# Designing a minibinder against the phosphatase Stp

The target is the serine/threonine phosphatase Stp from Actinomyces.

Target sequence: MTDAAWAGVAHRAGGQAQDDAAQGADQMAGEYPGAMTHPTVVGAATDVGRLRTVNEDGCIAISPVFIVVDGMGGHAAGQAASRAAIEALHSLVGVPITSIDQVVDAVAAAQAAIVSIPSHAAFLPGATVAGAVIAELPDPDPLQPPQSTWLVFNIGDARVYLLRYNILSQITRDHSQVQVLIDSGELTAQQARRDPRRNVVTRALGGGIADTAIPDLYTLAVEPGDRLLVCSDGLSDELDDEALATILAAGFPAQRTAELLVAASLEEGGHDNTTALVVDVPLPEHR

Starting binder sequence: MSSEEKLEEFLARLFSNLSPKVAIVFLKHLGEGADSPQAKAFYEKYGTTPKEFLEKIEKFAKKHPELKEKYQEAIEVFKKVLK

Folding the sequences together gives this model.
């Protein structure tokens, strides 16, 4: 795997996200006027970390699609998995997202692509995924137009957080051994951060872990002023929710915030590949 | 809530939620390129300037000596990058 493929996706996403209004206006005006009522600005940053030699994370940050994939399975297997997953998930880019099934089908295609990679005991391509798309889902009241909706999804322990009303909330639930123990009451969230099982995922794409790739799905209405964080576990393992909230709420633009999050993760140790996508829904009057 | 109250709350979060190492990174980023649109957005949010913000940090640290000791390196890095 080359950093160019990952960097190309990240660079395009970052640059295109900062120009979303111009790019989105050209495409939306020609194809589906008013279909996208909430333009976005995205920032993206990634780093191999201090201890790893290869970055096995991948991302898509092309409005309205924001996805992080965290490759795993040893050596080149994680890179192969993340590339395959990103390639499959790219089918969501450039088309209106109007149903949950589009996300479910794209994730199933990512699973099939990873499973198709030849494997053996020392080469088990696998990946975790977390993402958000802005979808125009049908309103429960058929007399109302579709609502712009965050359609959030995950398999594994990559995460999506929402900063809204100055409160940071994790939207996704980790598929991890420590999350099961938190849910059962055996661990607190603080204990889980130091638990030796904290990196054991219970679901993933490929990697011999999951029989199916049906993601967890979450929906919530898009609101002006929203800030989403989509990240690999290399970020959230180094920075707790309080640190994340402090940096996310500081008032920097999306790209600078993503860079600062990754830089902060490196200062806390940089033990793993670290990727952050920061997505802003601007207030109606320009920020 | 007033800009002064927002800033006081932010300083409290910075010096309680960020480790000293992360605070160094944060303040370094804020001081480097203080004239950039990114940094200006931060200073405008809190109704302040880079030099006024440094003065407010130092004032906050005097009120909280335990935080001053813990975060002194971060404050000095910020001072240095502002020139």
């Amino acid at each position: 795997m080359t950093d160019a493929a990952w960097a190309g996706v990240a660079h395009r996403a970052g640059g295109q996200a900062q120009d979303d209004a111009a790019q989105g206006a050209d495409q939306m005006a020609g194809e589906y006027p008013g279909a996208m009522t909430h333009p976005t600005v995205v920032g993206a940053a990634t780093d191999v970390g201090r201890l790893r030699t290869v970055n096995e994370d991948g991302c898509i940050a092309i409005s309205p699609v924001f996805i992080v994939v965290d490759g795993m399975g040893g050596h080149a297997a994680g890179q192969a998995a993340s590339r395959a997953a990103i390639e499959a998930l790219h089918s969501l880019v450039g088309v209106p997202i109007t149903s949950i099934d589009q996300v479910v089908d794209a994730v199933a295609a990512a699973q099939a692509a990873i499973v198709s990679i030849p494997s053996h005991a020392a080469f088990l391509p696998g990946a975790t995924v977390a993402g958000a798309v802005i979808a125009e889902l049908p309103d429960p009241d058929p007399l109302q137009p579709p609502q712009s909706t965050w359609l959030v999804f995950n398999i594994g322990d990559a995460r999506v957080y929402l900063l809204r009303y100055n409160i940071l909330s994790q939207i996704t639930r980790d598929h991890s051994q420590v999350q099961v123990l938190i849910d059962s009451g055996e661990l607190t969230a603080q204990q889980a951060r130091r638990d030796p099982r904290r990196n054991v995922v219970t679901r993933a794409l490929g990697g011999g872990i999951a029989d199916t790739a049906i993601p967890d799905l979450y929906t919530l209405a898009v609101e002006p002023g929203d800030r989403l964080l989509v990240c690999s576990d290399g970020l959230s393992d180094e920075l707790d929710d309080e640190a994340l909230a402090t940096i996310l709420a500081a008032g920097f633009p999306a790209q600078r915030t993503a860079e600062l999050l990754v830089a902060a993760s490196l200062e806390e140790g940089g033990h793993d590949n670290t990727t952050a996508l920061v997505v802003d829904v601007p207030l109606p009057e320009h920020r | 809530m007033s800009s002064e109250e927002k800033l006081e709350e932010f300083l409290a979060r910075l010096f309680s939620n960020l480790s000293p190492k992360v605070a160094i990174v944060f303040l370094k980023h804020l001081g480097e390129g203080a004239d950039s649109p990114q940094a200006k957005a931060f200073y405008e949010k809190y109704g302040t300037t880079p030099k006024e913000f440094l003065e407010k940090i130092e004032k906050f640290a005097k009120k909280h000596p335990e935080l001053k000791e813990k975060y002194q390196e971060a404050i000095e890095v910020f001072k240095k990058v502002l020139k």

Every structure and binding effect described here is a computed prediction, and none has been measured.

## Tyrosine in place of Leu14, methionine in place of Lys45

Is the mutant with these two swaps predicted to bind the target more strongly? No, it appears to bind more weakly than the starting design, which remains the current lead.

In the binder's first helix, residue 14 only grazes target Thr246, whether leucine or tyrosine. In the third helix, Lys45 donates a hydrogen bond to the backbone of target Ala249, which methionine cannot do. That loss is a plausible cause, though the two swaps are not tested separately.

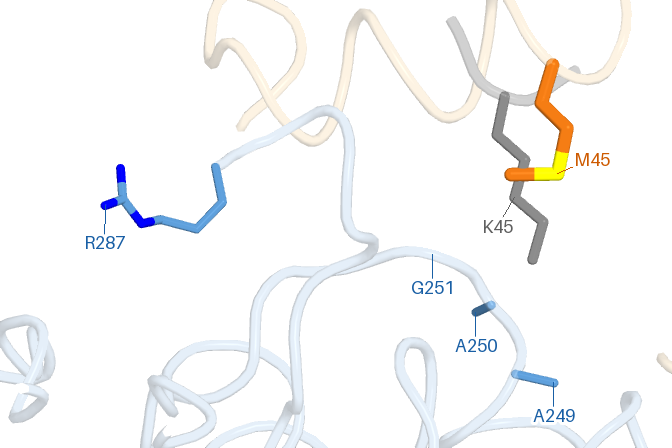
Methionine in place of Lys45 near target Ala249, Ala250 and Gly251, with the old side chain gray, the new one orange and target residues blue. Only one of the repeated predictions is pictured each time, with dashes for its possible hydrogen bonds; the text follows the consensus of the predictions, so the two can differ.

## Tyrosine in place of Val25

How does predicted affinity change with tyrosine at position 25, in the binder's second helix? It falls.

Valine rests against target Ala263 and Glu267. Tyrosine keeps Ala263 and reaches Leu260 but gives up Glu267, while binder His29 picks up target Phe252. The new contacts bring no net benefit, perhaps because a large ring sits less comfortably against the target helix than compact valine.

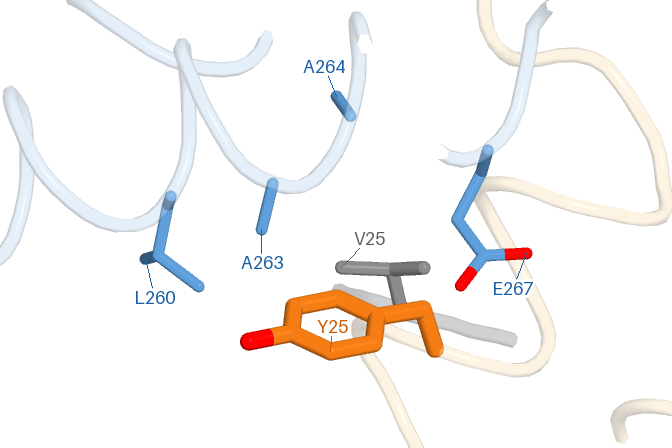
Tyrosine in place of Val25, beside target Leu260, Ala263, Ala264 and Glu267.

## Tryptophan in place of Phe26

Could you tell me whether tryptophan at position 26 improves affinity? No, predicted affinity drops sharply.

From the second helix, Phe26 nestles among target Ala250, Phe252 and Leu260, a hydrophobic patch well suited to its ring. With tryptophan, the binder cannot be placed reliably on the target. The likely reading is that the larger double ring does not fit.

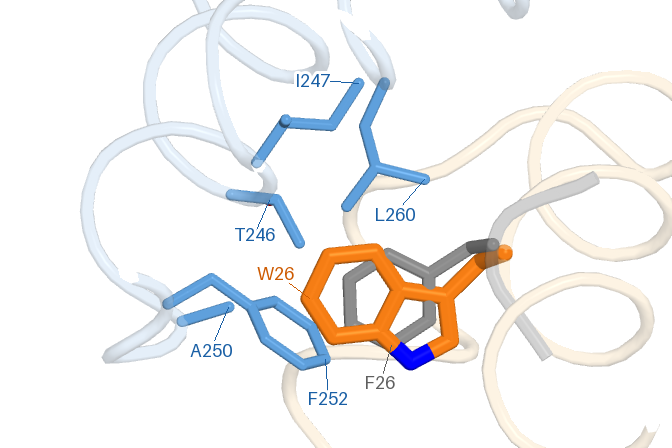
Tryptophan in place of Phe26, with target Ile247, Ala250, Phe252 and Leu260.

## Arginine in place of Gln38

Does arginine at position 38, in the third helix, loosen the binder's hold? No, the predicted hold is about the same, and the swap is not kept.

Glutamine lies against target Pro253 and Arg256. Arginine loses Pro253 and forms a salt bridge with target Glu259, but also brings its positive charge close to Arg256. The gain and the costs may roughly cancel.

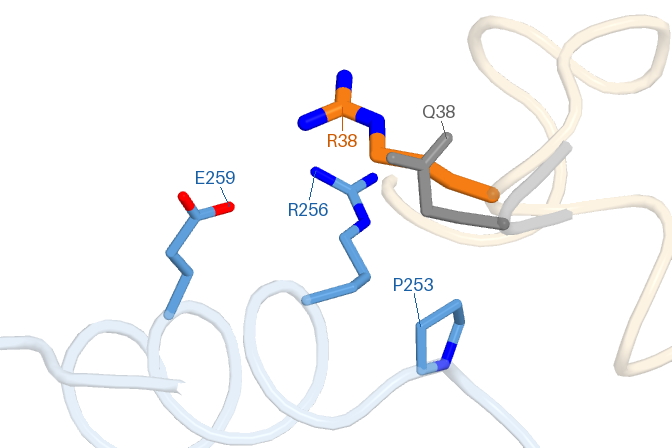
Arginine in place of Gln38, near target Pro253, Arg256 and Glu259.

## Valine in place of Thr48

If valine at position 48 were the only difference from the current lead, would binding remain the same? Yes, it is predicted to stay much as it is.

Neither side chain at this binder loop position makes lasting contact with the target, so trading a hydroxyl for a methyl has little to act on. Threonine stays.

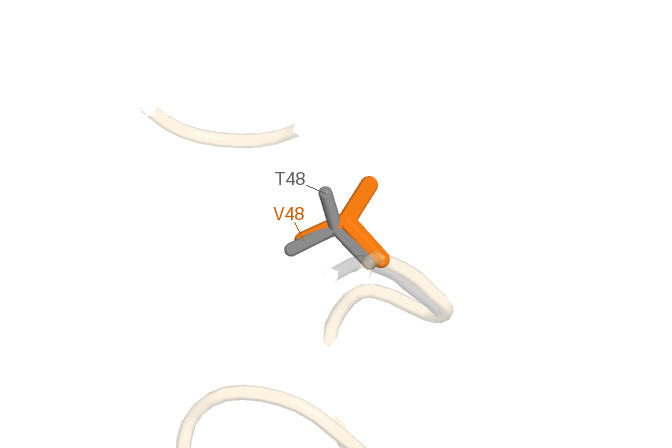
Valine in place of Thr48, with no target residue near enough to draw.

## Proline in place of Leu18

Does the mutant with proline at position 18 bind less or more avidly than the current lead? Far less avidly, by prediction.

Leu18, in the loop after the binder's first helix, packs against target Ala243, Thr246 and Ile247. The proline mutant has no dependable bound arrangement. Proline lacks leucine's reach and constrains the backbone, and either could undo this hydrophobic anchor.

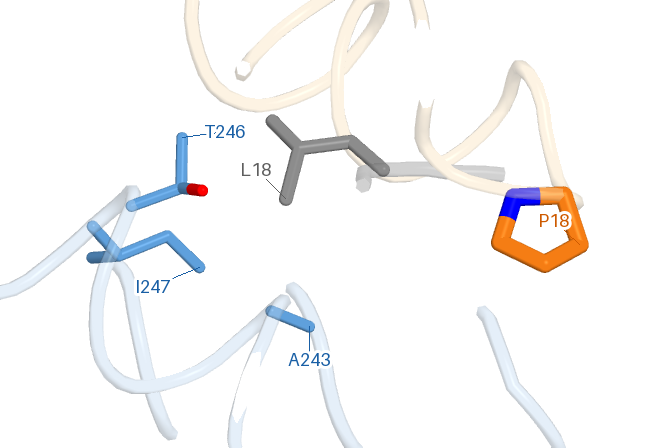
Proline in place of Leu18, laid onto the earlier design's pose beside target Ala243, Thr246 and Ile247.

## Isoleucine in place of Val22

Is the mutant with isoleucine at position 22 predicted to bind more strongly? No, it appears to bind much more weakly.

Val22, in the second helix, contacts target Ala264 and Glu268. Isoleucine keeps both and adds Leu239, so the contacts alone do not explain the drop. One possibility is that the space is too tight for even one more carbon.

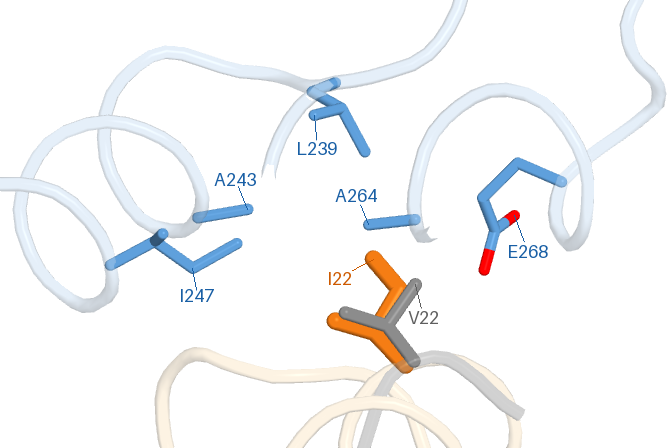
Isoleucine in place of Val22, among target Leu239, Ala264 and Glu268.

## Histidine in place of Lys21

What happens to predicted affinity with histidine at position 21, early in the second helix? It falls steeply.

Lysine only brushes target Glu267, yet with histidine no trustworthy complex emerges. Lysine's positive charge may help near this acidic stretch of the target, but so light a contact does not account for so large an effect.

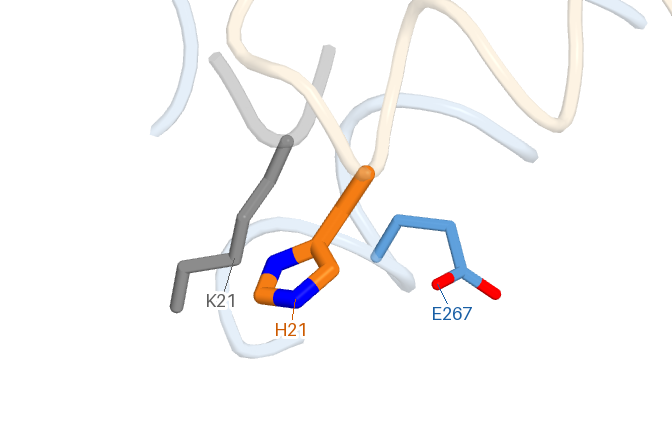
Histidine in place of Lys21, near target Glu267.

## Methionine in place of Leu14, leucine in place of Lys21

Would you say these two swaps together improve affinity? No, predicted affinity drops.

Methionine, like the leucine it replaces, scarcely reaches target Thr246. The new Leu21 lies more fully against target Glu267 but offers no charge to complement it. This fits a preference for lysine at 21, although the swap at 14 could also be responsible.

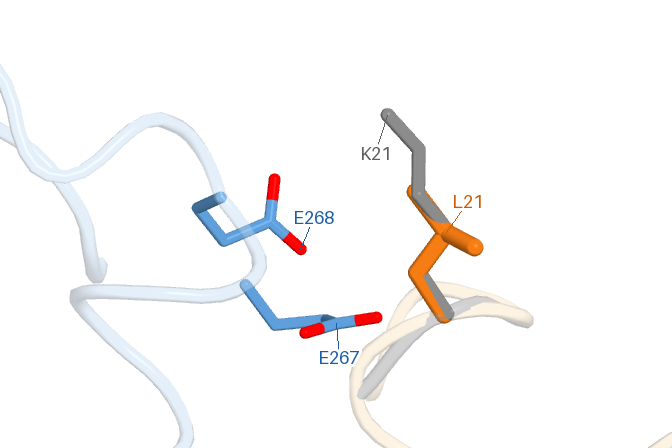
Leucine in place of Lys21, with the old binder laid onto the new pose near target Glu267 and Glu268.

## Lysine in place of Leu18

Does lysine at loop position 18 reduce how well the binder holds on? Yes, the predicted hold is greatly reduced.

Leucine's packing on target Ala243, Thr246 and Ile247 disappears, and lysine merely skims target Gln190, Asp240 and Glu242. Binder Val22 loses its contacts, while binder Arg13 now meets target Asn166 and Thr246, suggesting that the binder has shifted. Taken with the proline mutant, this implies that the site needs leucine's hydrophobic bulk.

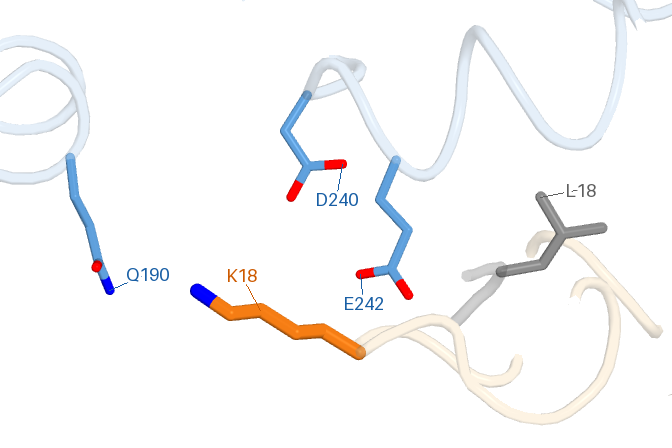
Lysine in place of Leu18, with the old binder laid onto the new pose near target Gln190, Asp240 and Glu242.

## Phenylalanine in place of Leu14, glutamate in place of Phe42

If only these two swaps were made, would binding remain the same? No, it is predicted to decrease.

Residue 14 again hardly meets target Thr246. In the third helix, Phe42 covers target Ala250 and Phe252, whereas glutamate contacts Pro253 and forms a salt bridge with Arg256. Binder Phe26 gains target Ile247, but binder Gln38 loses its packing and Lys45 its hydrogen bond. The salt bridge seems a poor trade for these contacts, though the swap at 14 may share the blame.

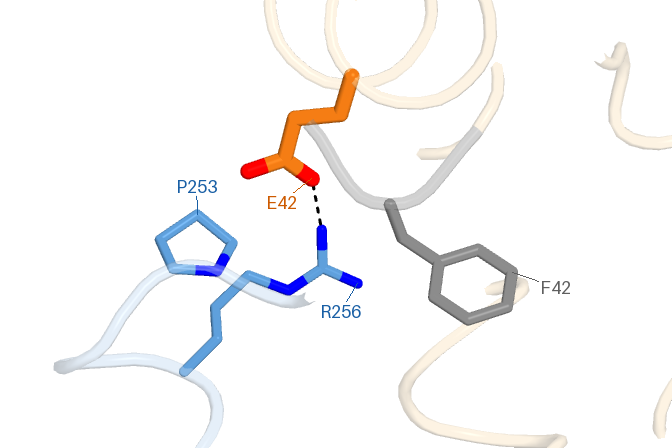
Glutamate in place of Phe42, with the old binder laid onto the new pose near target Pro253 and Arg256.

## Tryptophan in place of Leu30, lysine in place of Tyr46

Does this double mutant bind less or more avidly than the current lead? It is expected to bind far less avidly.

In the second helix, tryptophan leans on target Phe252 just as leucine does. In the third, Tyr46 lightly touches target Ala249 and Ala250, and lysine loses even that. Binder Gln38 also lets go of target Arg256, and binder Lys45 of Ala249. Either added bulk at 30 or the missing ring at 46 could be unsettling the third helix.

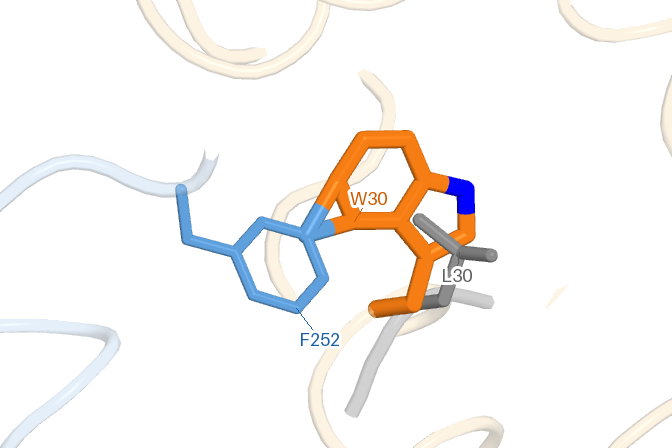
Tryptophan in place of Leu30, beside target Phe252.

## Glutamine in place of Val22

Is the mutant with glutamine at position 22 predicted to bind more strongly? No, it appears to bind far more weakly.

Glutamine hydrogen-bonds to target Glu268 and reaches Leu239, and binder Lys21 settles against target Glu267, but valine's contact with Ala264 is gone. Since polar glutamine and nonpolar isoleucine both fare badly here, their extra size is the likeliest shared problem.

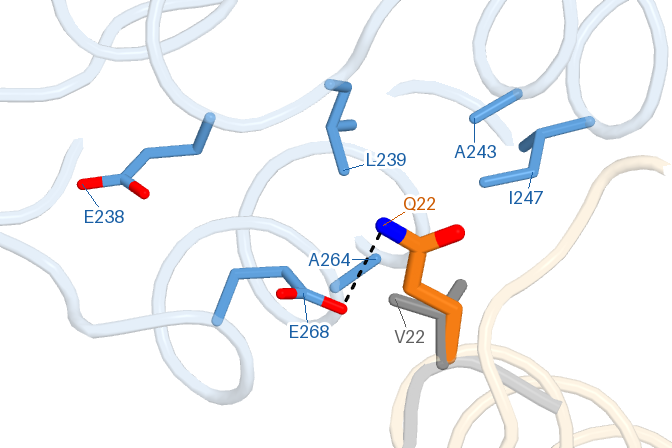
Glutamine in place of Val22, among target Leu239, Ala264 and Glu268.

## Phenylalanine in place of His29

How does predicted affinity respond to phenylalanine at position 29, in the second helix? It rises, and this mutant becomes the current lead.

Histidine lies on target Arg256 and Leu260, and its backbone hydrogen-bonds to Arg256. Phenylalanine preserves all this and extends the packing to Glu259 and Ala263. Its nonpolar ring probably makes a better cover for leucine, alanine and the carbon stems of the charged side chains.

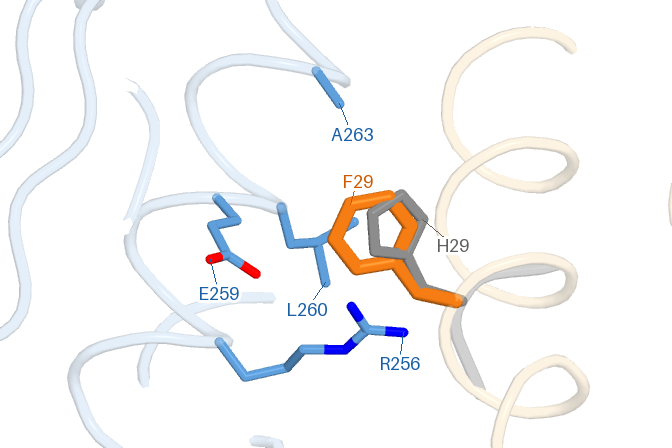
Phenylalanine in place of His29, against target Arg256, Glu259, Leu260 and Ala263.

## Leucine in place of Phe10, alanine in place of Arg13

Can you tell me whether these two swaps in the first helix improve affinity? Yes, predicted affinity improves, and both join Phe29 in the current lead.

Residue 10 still contacts target Ala250, and residue 13 still only grazes Thr246. The difference appears elsewhere: binder Tyr46 now packs against target Ala250 and hydrogen-bonds to its backbone. Smaller side chains may let the tyrosine settle in, but neither swap can be credited alone.

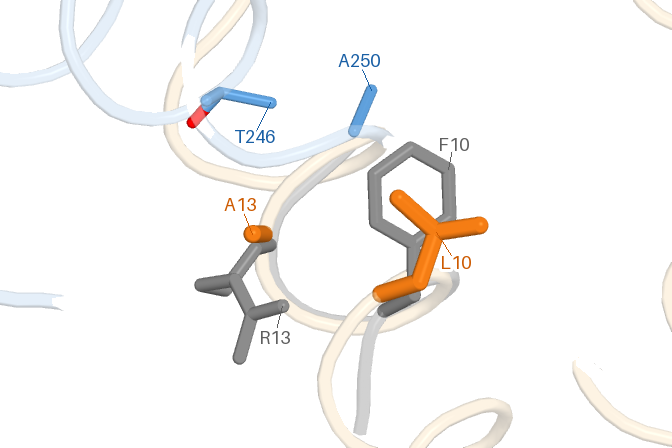
Leucine in place of Phe10 and alanine in place of Arg13, near target Thr246 and Ala250.

## Alanine in place of Leu30

Does alanine at position 30 weaken the binder's hold? No, the predicted hold becomes firmer, and the swap is carried forward.

Alanine gives up most of leucine's contact with target Phe252. However, binder Val25 now reaches target Leu260, and the backbone of binder Glu32 hydrogen-bonds to target Arg256. Less bulk may let the second helix sit closer, which would also fit the poor showing of the double mutant with tryptophan here.

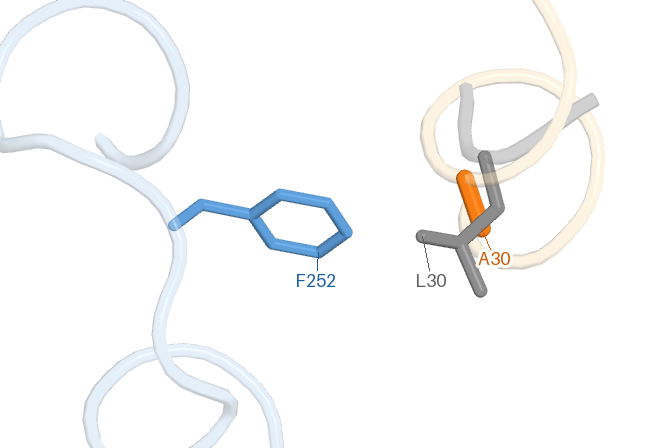
Alanine in place of Leu30, beside target Phe252.

## Phenylalanine in place of Leu27

If phenylalanine at position 27 were the only difference from the current lead, would binding remain the same? Yes, predicted binding is about equal, so leucine stays.

Although this position is in the second helix, neither side chain engages the target steadily. Binder Val25 trades target Leu260 for Ala264, and binder Leu10 picks up its come-and-go contact with target Ala250, with no apparent net effect.

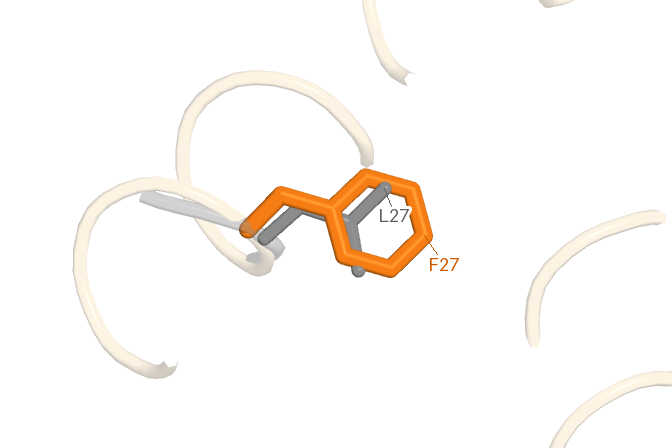
Phenylalanine in place of Leu27, with no target residue near enough to draw.

## What does this target want from a binder?

The best design has leucine in place of Phe10, alanine in place of Arg13, phenylalanine in place of His29 and alanine in place of Leu30. It is predicted to bind far better than the starting design, with a confidently modelled interface.

Final binder sequence: MSSEEKLEELLAALFSNLSPKVAIVFLKFAGEGADSPQAKAFYEKYGTTPKEFLEKIEKFAKKHPELKEKYQEAIEVFKKVLK

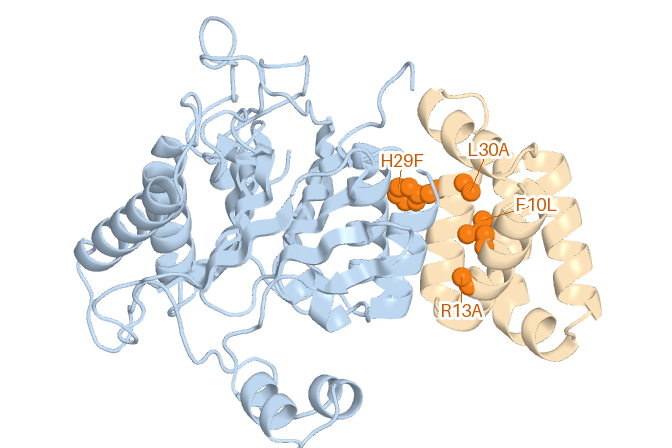
The final complex, with the target pale blue, the binder pale orange and the side chains that differ from the start as orange spheres.

The predictions favor close hydrophobic packing on two target helices and the loop between them. On the binder, that means leucine at 18 against target Ala243, Thr246 and Ile247, and compact valines at 22 and 25 along the target helix bearing Ala263 and Ala264. It also means phenylalanines at 26 and probably 42 over target Ala250 and Phe252, and another at 29 across Leu260. Small alanine is favored at 30, as is the pairing of Leu10 with Ala13.

Polar contacts surround this core in the model. Binder Asn17 bonds to target Thr246, Ser19 to Glu268, and the backbone at 29 and 32 to Arg256. Binder Lys45 and Tyr46 bond to the target backbone at Ala249 and Ala250. Lysine also looks worth keeping at 21, beside target Glu267.

The predictions discourage larger side chains at 22, 25 and 26, proline or lysine at 18, and histidine at 21. Neither new salt bridge comes with a predicted gain, nor do the swaps at 27 and 48, away from the interface. Overall, they favor side chains sized to the space available, even when a larger one would touch more of the target.